A minibinder against a Phycisphaerae thioesterase

The binder covers a stretch of β-sheet on a thioesterase from Phycisphaerae, where hydrophobic side chains and a strand edge are bordered by charged residues, many of them arginine or lysine. All structures and binding outcomes here come from computed models rather than measurements.

Target sequence: MDKLCIKPIQDTIPLDGVPHNAPFQCAITVQEHQTSKEVNHINNIEYLRWVDKGSQLHCDACGWTRDTLLLNNVMWFVARHEIDYRAEATSKDTLLLTTWVDDIRRVKSWRTTQIHTLNTDATKKPRLICQCKTLWVLVDLETRRPTSVPTEMGTALQPLQQPRLVHP

Starting binder sequence: GPKVRSNSSNKELVDIAAGIFEELKKDEDDDDGAVTYIFIYQYEFNGKEYEVEIEVSQDEDGDIEIDAPDEEEIEERYS

In silico complex, binder last:
């Protein structure tokens, strides 16, 4: 059984270029089987596996676990990934996954996920190595059709789409 | 409208994939031409999690073909 070795973290690590003020974060431990033997760099497919699991963990933390979704006869399906591989990383790197929901519109949710390498020298900034935008569609499992995201689910996910503050 | 074809016996996944594709078509720019999508579904069976891939292809006539694994194929391919 493949082990992704990805775990939520409690204390948010600040990052440049993250517009959400409370994104969900996971620590990733790269496993030997996730790198190529020839050059010891992370196989590109592993980034998508981490993106998917990070999204699942975020929903779990919001109270919308797989069991809760099933009790409501719904499930999220990935309809689209837009992924940029910006830099290579190896099994020696410590990785941080940061994810948030950008927008929820009726049956769809756009999510941004960023993966950074962390530097052992705390004076150096984390380096963005992968960015992914994912389109999720909520499906009613009885009708097998896309269905509207319930208000309480949408609120729990804290989408970035907030009213702009006129005068803070 | 376009015809949807599938040789898969997993009617649930075929119906779900067709519904998602139909929703995406509402918002899509038609300049893309023939396209193939891979939808990913987290499937749990006997306490194990699988990432099941469903392929949806649209040809130049607008016809849609859906390739989804059946349950036996899921357990053997993705376990």
């Amino acid at each position: 059984m493949d082990k992704l070795c990805i775990k939520p973290i409690q204390d948010t690590i600040p990052l440049d270029g993250v517009p959400h003020n409370a994104p969900f974060q996971c620590a990733i431990t790269v496993q030997e089987h996730q790198t190529s033997k020839e050059v010891n760099h992370i196989n590109n497919i592993e980034y998508l596996r981490w993106v998917d699991k990070g999204s699942q963990l975020h929903c779990d933390a919001c109270g919308w676990t797989r069991d809760t979704l099933l009790l409501n006869n719904v499930m999220w399906f990935v309809a689209r990934h837009e992924i940029d591989y910006r830099a290579e990383a190896t099994s020696k790197d410590t990785l941080l996954l940061t994810t948030w929901v950008d927008d929820i519109r009726r049956v769809k949710s756009w999510r941004t996920t960023q993966i950074h390498t962390l530097n052992t020298d705390a004076t150096k900034k984390p380096r963005l190595i992968c960015q992914c935008k994912t389109l999720w569609v909520l499906v009613d499992l009885e009708t097998r059709r896309p269905t509207s995201v319930p208000t309480e689910m949408g609120t729990a996910l804290q989408p970035l789409q907030q009213p702009r503050l006129v005068h803070p | 409208g376009p015809k949807v074809r599938s040789n898969s016996s997993n009617k649930e996944l075929v119906d779900i994939a067709a519904g998602i594709f139909e929703e995406l078509k509402k918002d899509e720019d038609d300049d893309d031409g023939a396209v193939t999508y891979i939808f990913i579904y987290q499937y749990e069976f006997n306490g194990k999690e699988y990432e099941v891939e469903i392929e949806v292809s649209q040809d130049e006539d607008g016809d849609i073909e859906i390739d989804a694994p059946d349950e036996e194929e899921i357990e053997e391919r993705y376990s």

The binder meets this surface mainly with its first helix and second strand. Each trial makes substitutions in the template, the best design so far, and is compared with it.

1. What happens with Glu23Gln in the binder's helix, Ile40Arg in its second strand and Lys48Arg in its third? Prediction: affinity is about the same, and the template stays. Gln23 gives up the salt bridge to target Arg106 but still rests against Val107 and also reaches Pro146. Arg40 keeps the backbone hydrogen bond to target Val78, adding a salt bridge to Asp52 and a hydrogen bond to His81. Position 48 has no lasting contact either way. The gains may offset the loss.

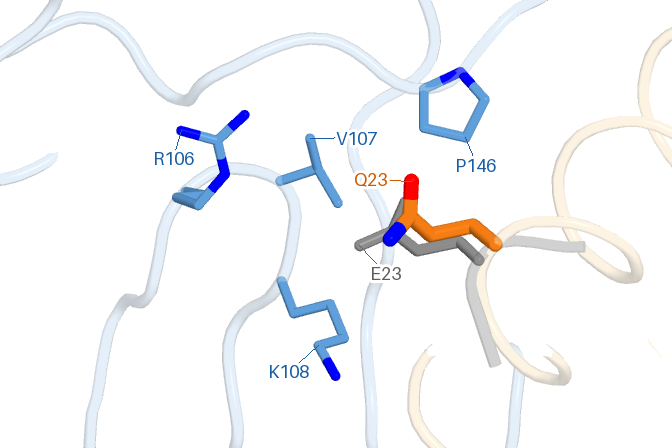
Glu23Gln beside target Arg106, Val107, Lys108 and Pro146, with the old side chain gray, the new one orange and the target's residues blue. Each close-up shows one of several predicted models, with close polar atoms joined by dashes; the text goes by what most predictions agree on, which may be fewer bonds.

2. How does the binder fare with Asp15Pro, Glu44Asp and Glu51Lys? Prediction: affinity is far lower. The variant cannot be placed reliably on the target, so only the old contacts offer clues. Binder Asp15 forms a salt bridge with target Arg144, as binder Glu44 does with Arg66. Proline removes a charge and tends to disrupt a helix, while aspartate shortens the reach of position 44. Either could outweigh any benefit of a lysine near target Asp52.

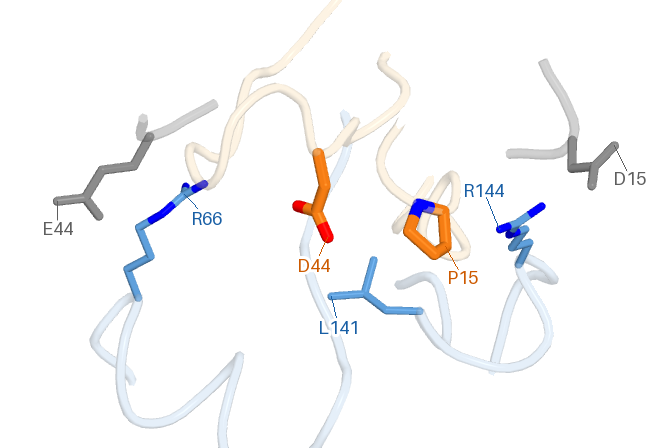
Asp15Pro and Glu44Asp, laid onto the template's pose, with target Arg66, Leu141 and Arg144.

3. What does Glu23Phe do on its own? Prediction: lower affinity, with no dependable bound structure. Phenylalanine cannot replace the glutamate's salt bridge to target Arg106, and a bulky nonpolar ring probably suits this charged border poorly.

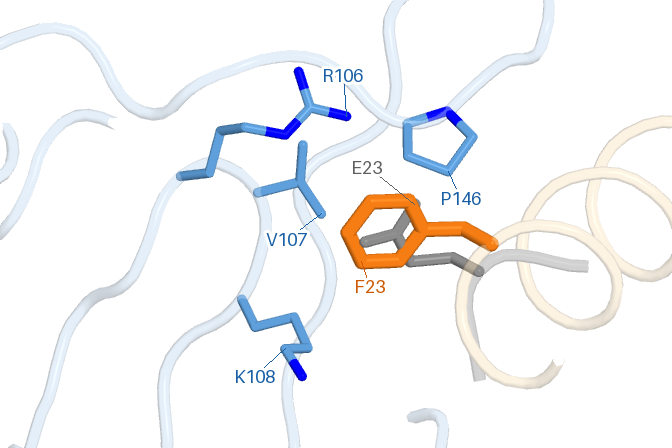
Glu23Phe with target Arg106, Val107, Lys108 and Pro146.

4. What about Glu12Asp with Glu23Ile, both in the helix? Prediction: the pair has lower affinity, and its placement is uncertain. Isoleucine cannot pair with target Arg106, and the shorter Asp12 may not lie against target Arg144 as the glutamate does. Their shares of the loss cannot be separated.

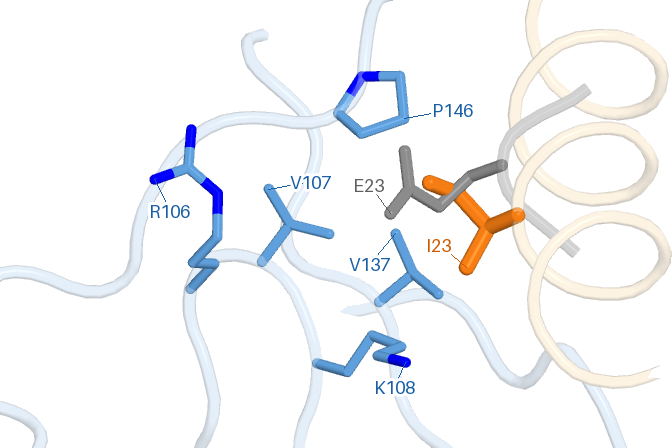
Glu23Ile with target Arg106, Val107, Lys108, Val137 and Pro146.

5. Suppose the helix takes Asp15Pro, Ile16Val and Glu22Arg: what follows? Prediction: much lower affinity. The new contacts are unresolved, but each substitution has a plausible cost. Proline removes the charge that pairs with target Arg144, and valine trims a side chain nestled against target Phe77, Val139 and Arg144. Arg22 puts a positive charge where glutamate pairs with target Arg145.

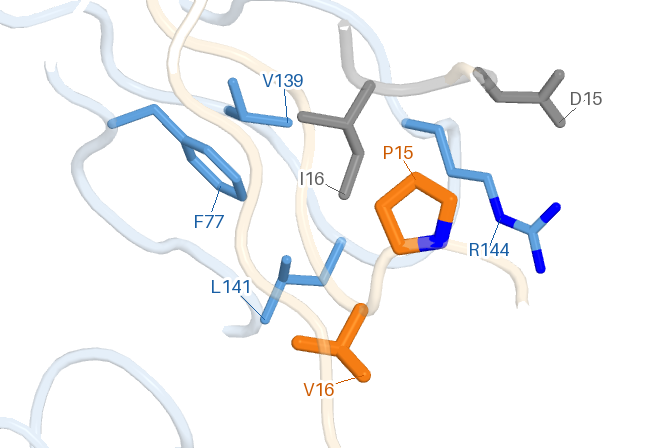
Ile16Val and Asp15Pro, laid onto the template's pose, with target Phe77, Val139, Leu141 and Arg144.

6. What comes of Gly19Arg, midway along the helix? Prediction: affinity comes out lower. Binder Gly19 only grazes target Arg145 and Pro146. The model settles on no clear arrangement for the variant, but a long, positive side chain here could crowd the interface or repel Arg145.

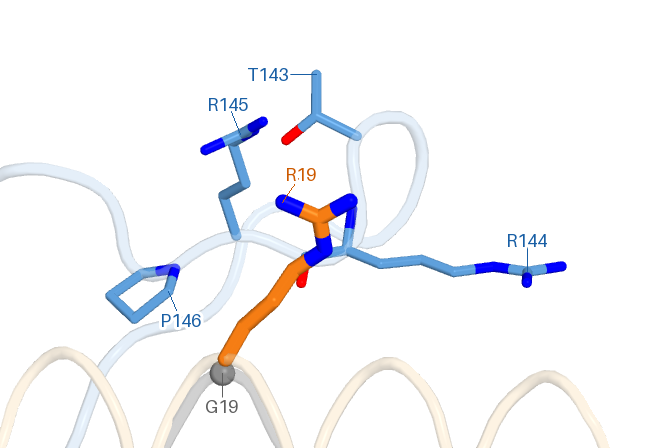
Gly19Arg with target Thr143, Arg144, Arg145 and Pro146.

7. How do Glu12Asp and Glu23Met compare with the template? Prediction: they give lower affinity, without a trustworthy pose. Methionine is flexible and close to glutamate in length, yet it offers target Arg106 no charge. This hints that length is not enough at position 23, although Asp12 may contribute to the loss.

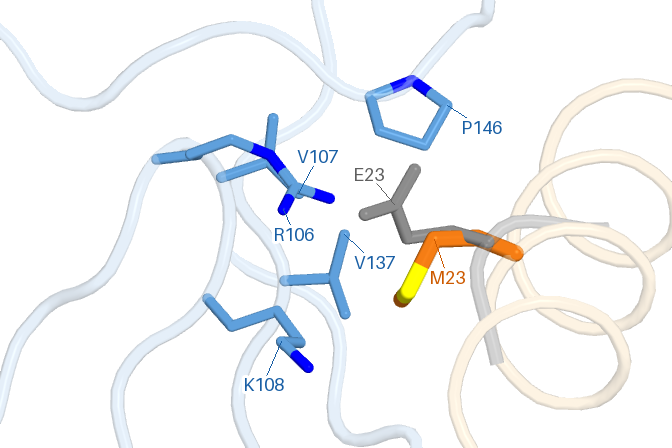
Glu23Met with target Arg106, Val107, Lys108, Val137 and Pro146.

8. What is the effect of Glu12Lys with Ile16Phe? Prediction: far lower affinity, and the binding geometry is left in doubt. Lys12 would bring a like charge toward target Arg144. The rigid ring of Phe16 may also fail to fit where isoleucine sits against target Phe77 and Val139.

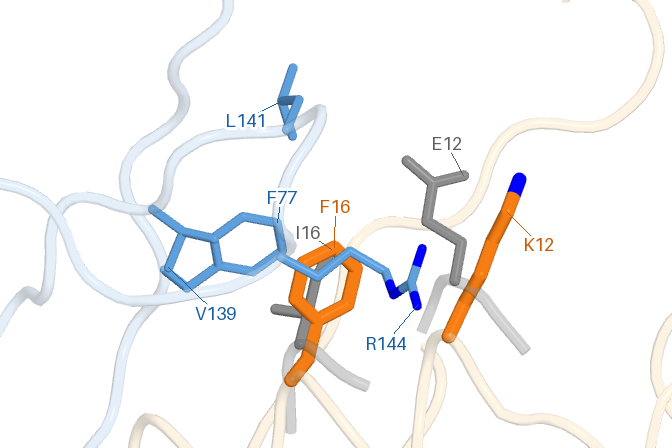
Ile16Phe and Glu12Lys with target Phe77, Val139, Leu141 and Arg144.

9. Where do Leu24Trp in the helix and Phe39Asp and Ile40Met in the second strand lead? Prediction: to much lower affinity. In the template, Leu24 and Phe39 both lean on target Ala79, while Ile40 pairs its backbone with target Val78. No reliable complex emerges, but tryptophan may be too large here, and aspartate would be costly to bury against a nonpolar surface.

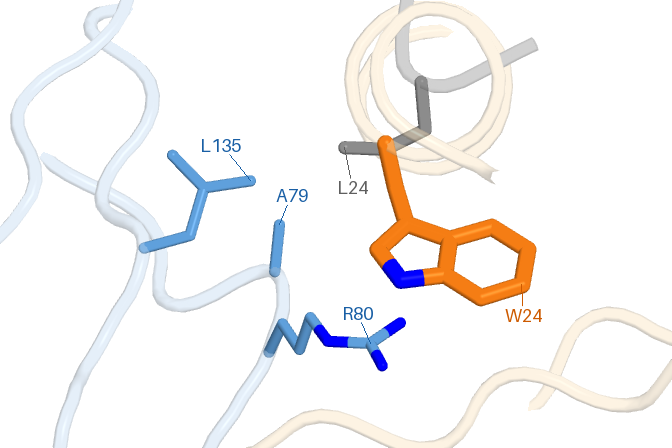
Leu24Trp, laid onto the template's pose, with target Ala79, Arg80 and Leu135.

10. What if Glu23Tyr, Asp27Lys and Glu44Tyr come together? Prediction: affinity is far lower, so the starting design remains the template. The replaced acids form salt bridges with target Arg106, Lys108 and Arg66, respectively. Although the variant's pose is uncertain, losing these pairings and setting Lys27 near another lysine is a likely explanation.

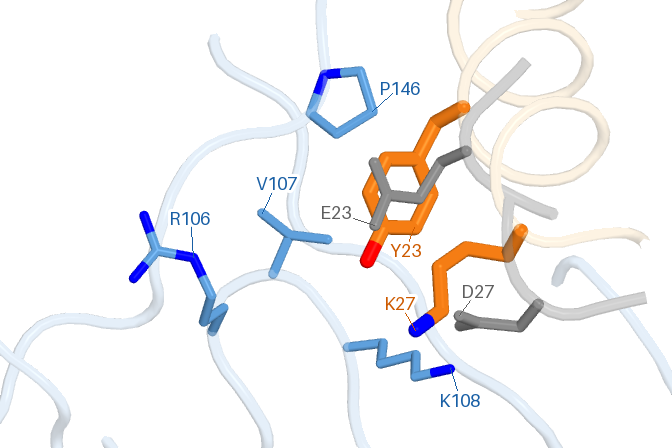
Glu23Tyr and Asp27Lys with target Arg106, Val107, Lys108 and Pro146.

11. How does Phe39Ile alone affect the binder? Prediction: affinity is higher, and this variant becomes the template. Where Phe39 lies against target Ala79, Ile39 lies against Phe77. Elsewhere, binder Glu49 comes into contact with target Lys53. Isoleucine keeps the site hydrophobic and its branched shape favors strands, so it may seat this strand more comfortably.

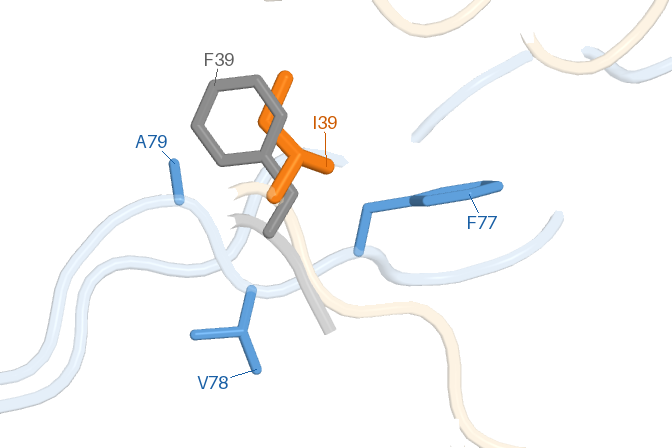
Phe39Ile with target Phe77, Val78 and Ala79.

12. What does Ala18Leu do in the helix? Prediction: affinity is essentially unchanged, and the substitution is not kept. Neither side chain makes a consistent contact with the target, which probably explains why the added bulk matters so little.

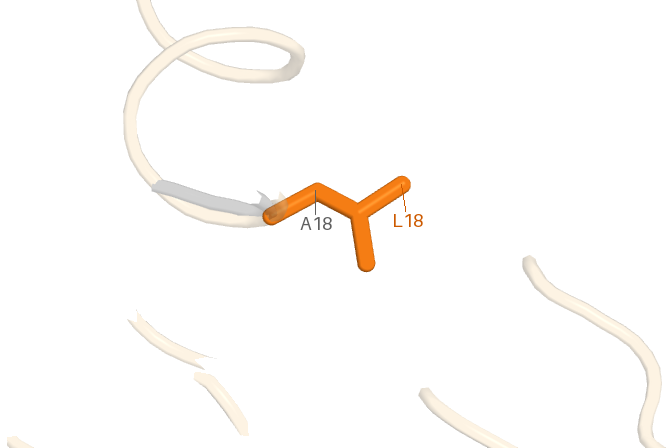
Ala18Leu, with no target residue near enough to be drawn.

13. What results from Glu12Thr, Glu23Asn and Tyr43Phe? Prediction: lower affinity than the template's. Thr12 still touches target Arg144 and adds a hydrogen bond to it, while position 43 only brushes target Arg66 before and after. Asn23 keeps its contact with target Pro146 but loses Val107 and the Arg106 salt bridge, and binder Leu24 comes away from target Ala79. The losses around position 23 seem the likeliest cause.

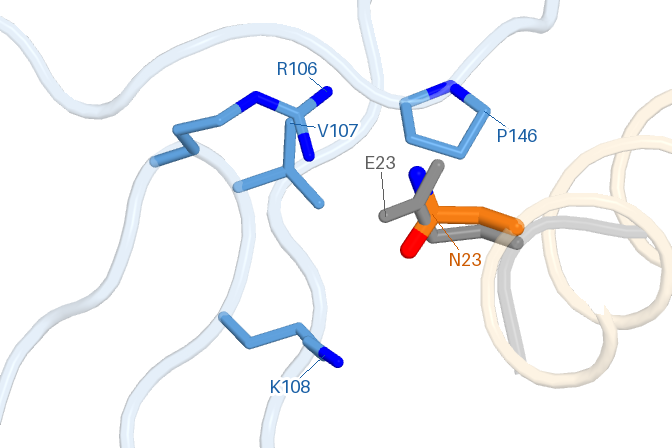
Glu23Asn with target Arg106, Val107, Lys108 and Pro146.

14. How about Ile20Val, Glu23Trp and Glu51Phe? Prediction: this combination is far lower in affinity and cannot be positioned with confidence. Binder Ile20 sits on target Phe77, Val137 and Val139, so valine may leave a gap in the hydrophobic center. Tryptophan adds bulk and removes the partner of target Arg106. The part played by Phe51 is unclear.

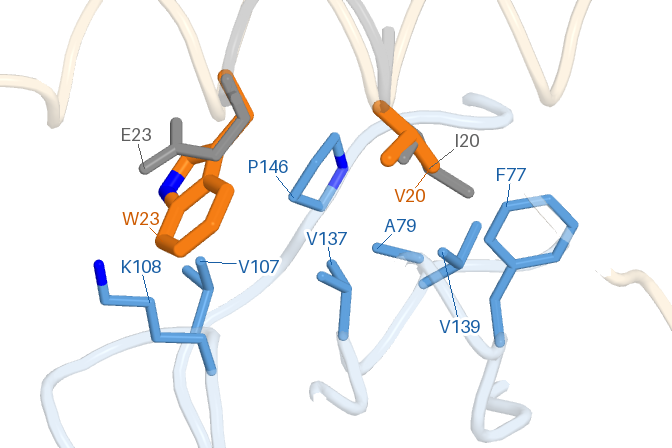
Glu23Trp and Ile20Val with target Phe77, Val107, Lys108, Val137, Val139 and Pro146.

15. What do Ala18Leu, Ile38Asn and Gln42Arg do together? Prediction: higher affinity, and all three enter the template. On the second strand, Arg42 forms a salt bridge with target Asp52 in place of glutamine's hydrogen bond, though the backbone bond to target Arg66 goes. Binder Glu51 no longer sits near the like charge of Asp52, Tyr43 settles against target Arg66, and Glu49 loses target Lys53. Leu18 and Asn38 only skim the target. Better charge pairing around Asp52 may help, but the trial does not isolate it.

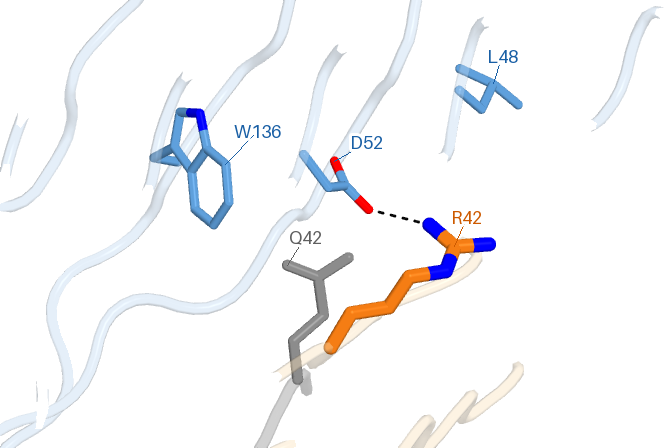
Gln42Arg with target Leu48, Asp52 and Trp136.

16. What follows from Phe45Glu in the second strand? Prediction: affinity is higher, and Glu45 is carried forward. The phenylalanine has no stable contact with the target, whereas the glutamate forms a salt bridge with target Arg66. Giving that positive residue an acidic partner plausibly accounts for the gain.

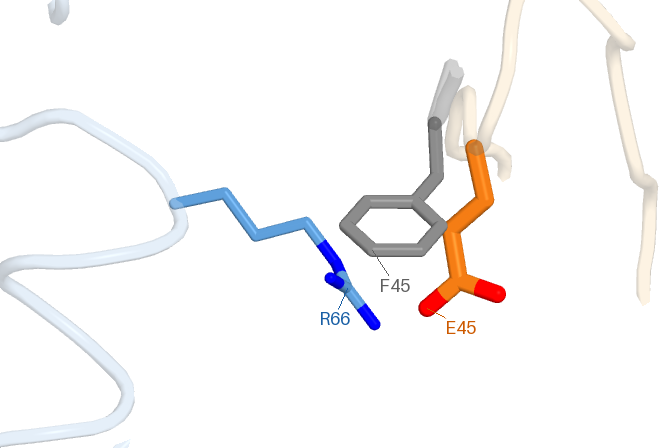
Phe45Glu with target Arg66.

17. How do Tyr37Leu and Arg42Gln fare on the same strand? Prediction: the pair gives higher affinity and joins the template. Leu37 rests on target Ala79, which tyrosine hardly reaches. Gln42 loses the salt bridge but stays against target Asp52, hydrogen bonding to the backbone of target Arg49 and, through its own backbone, to Gln56. Binder Leu24 shifts from target Ala79 to Leu135, and binder Glu51 pairs with Arg49. Either substitution could drive the gain, but arginine at 42 is evidently dispensable.

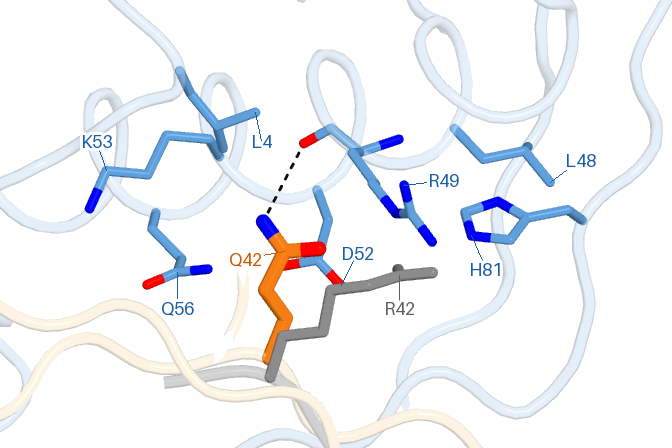
Arg42Gln with target residues including Arg49, Asp52, Lys53 and Gln56.

The design from trial 17 is the best overall, with far higher predicted affinity than the start. It carries Ala18Leu, Tyr37Leu, Ile38Asn, Phe39Ile and Phe45Glu, and its interface is modeled with confidence.

Final binder sequence: GPKVRSNSSNKELVDIALGIFEELKKDEDDDDGAVTLNIIYQYEENGKEYEVEIEVSQDEDGDIEIDAPDEEEIEERYS

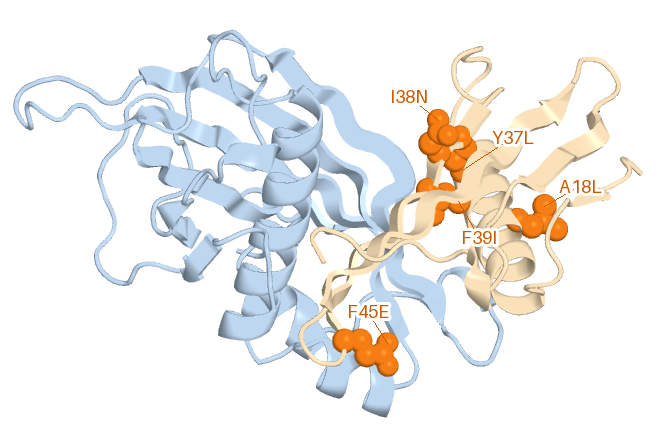
The whole final complex, with the target pale blue, the binder pale orange and the side chains that differ from the start as orange spheres.

What, then, does this target want from a binder? The predictions favor a center of medium-sized aliphatic side chains. Binder Ile16 and Ile20 cover the patch around target Phe77 and Val139, Ile39 also meets Phe77, Leu37 meets Ala79, and Leu24 meets Leu135. Alongside them, binder Tyr41 lies on target Met75 and Phe77, and position 40 pairs with target Val78 through its backbone, which both isoleucine and arginine allow.

Around that center, the predictions favor acids facing the target's positive charges: binder Asp15 with Arg144, Glu22 with Arg145, Glu23 with Arg106 and Asp27 with Lys108. In the final model, binder Glu44 and Glu49 pair with target Lys53 and Glu51 with Arg49, while a polar side chain at 42 sits by target Asp52. Glutamate is also favored over phenylalanine at 45, although its salt bridge to target Arg66 does not persist in that model.

The predictions disfavor arginine at binder position 19 and phenylalanine at 23, where only the variant with glutamine matches glutamate. On the less direct evidence of combined substitutions, they also argue against proline in the helix, positive charges facing the basic border, a charge at 39, and shrinking or enlarging the helix's hydrophobic side chains at 16, 20 and 24.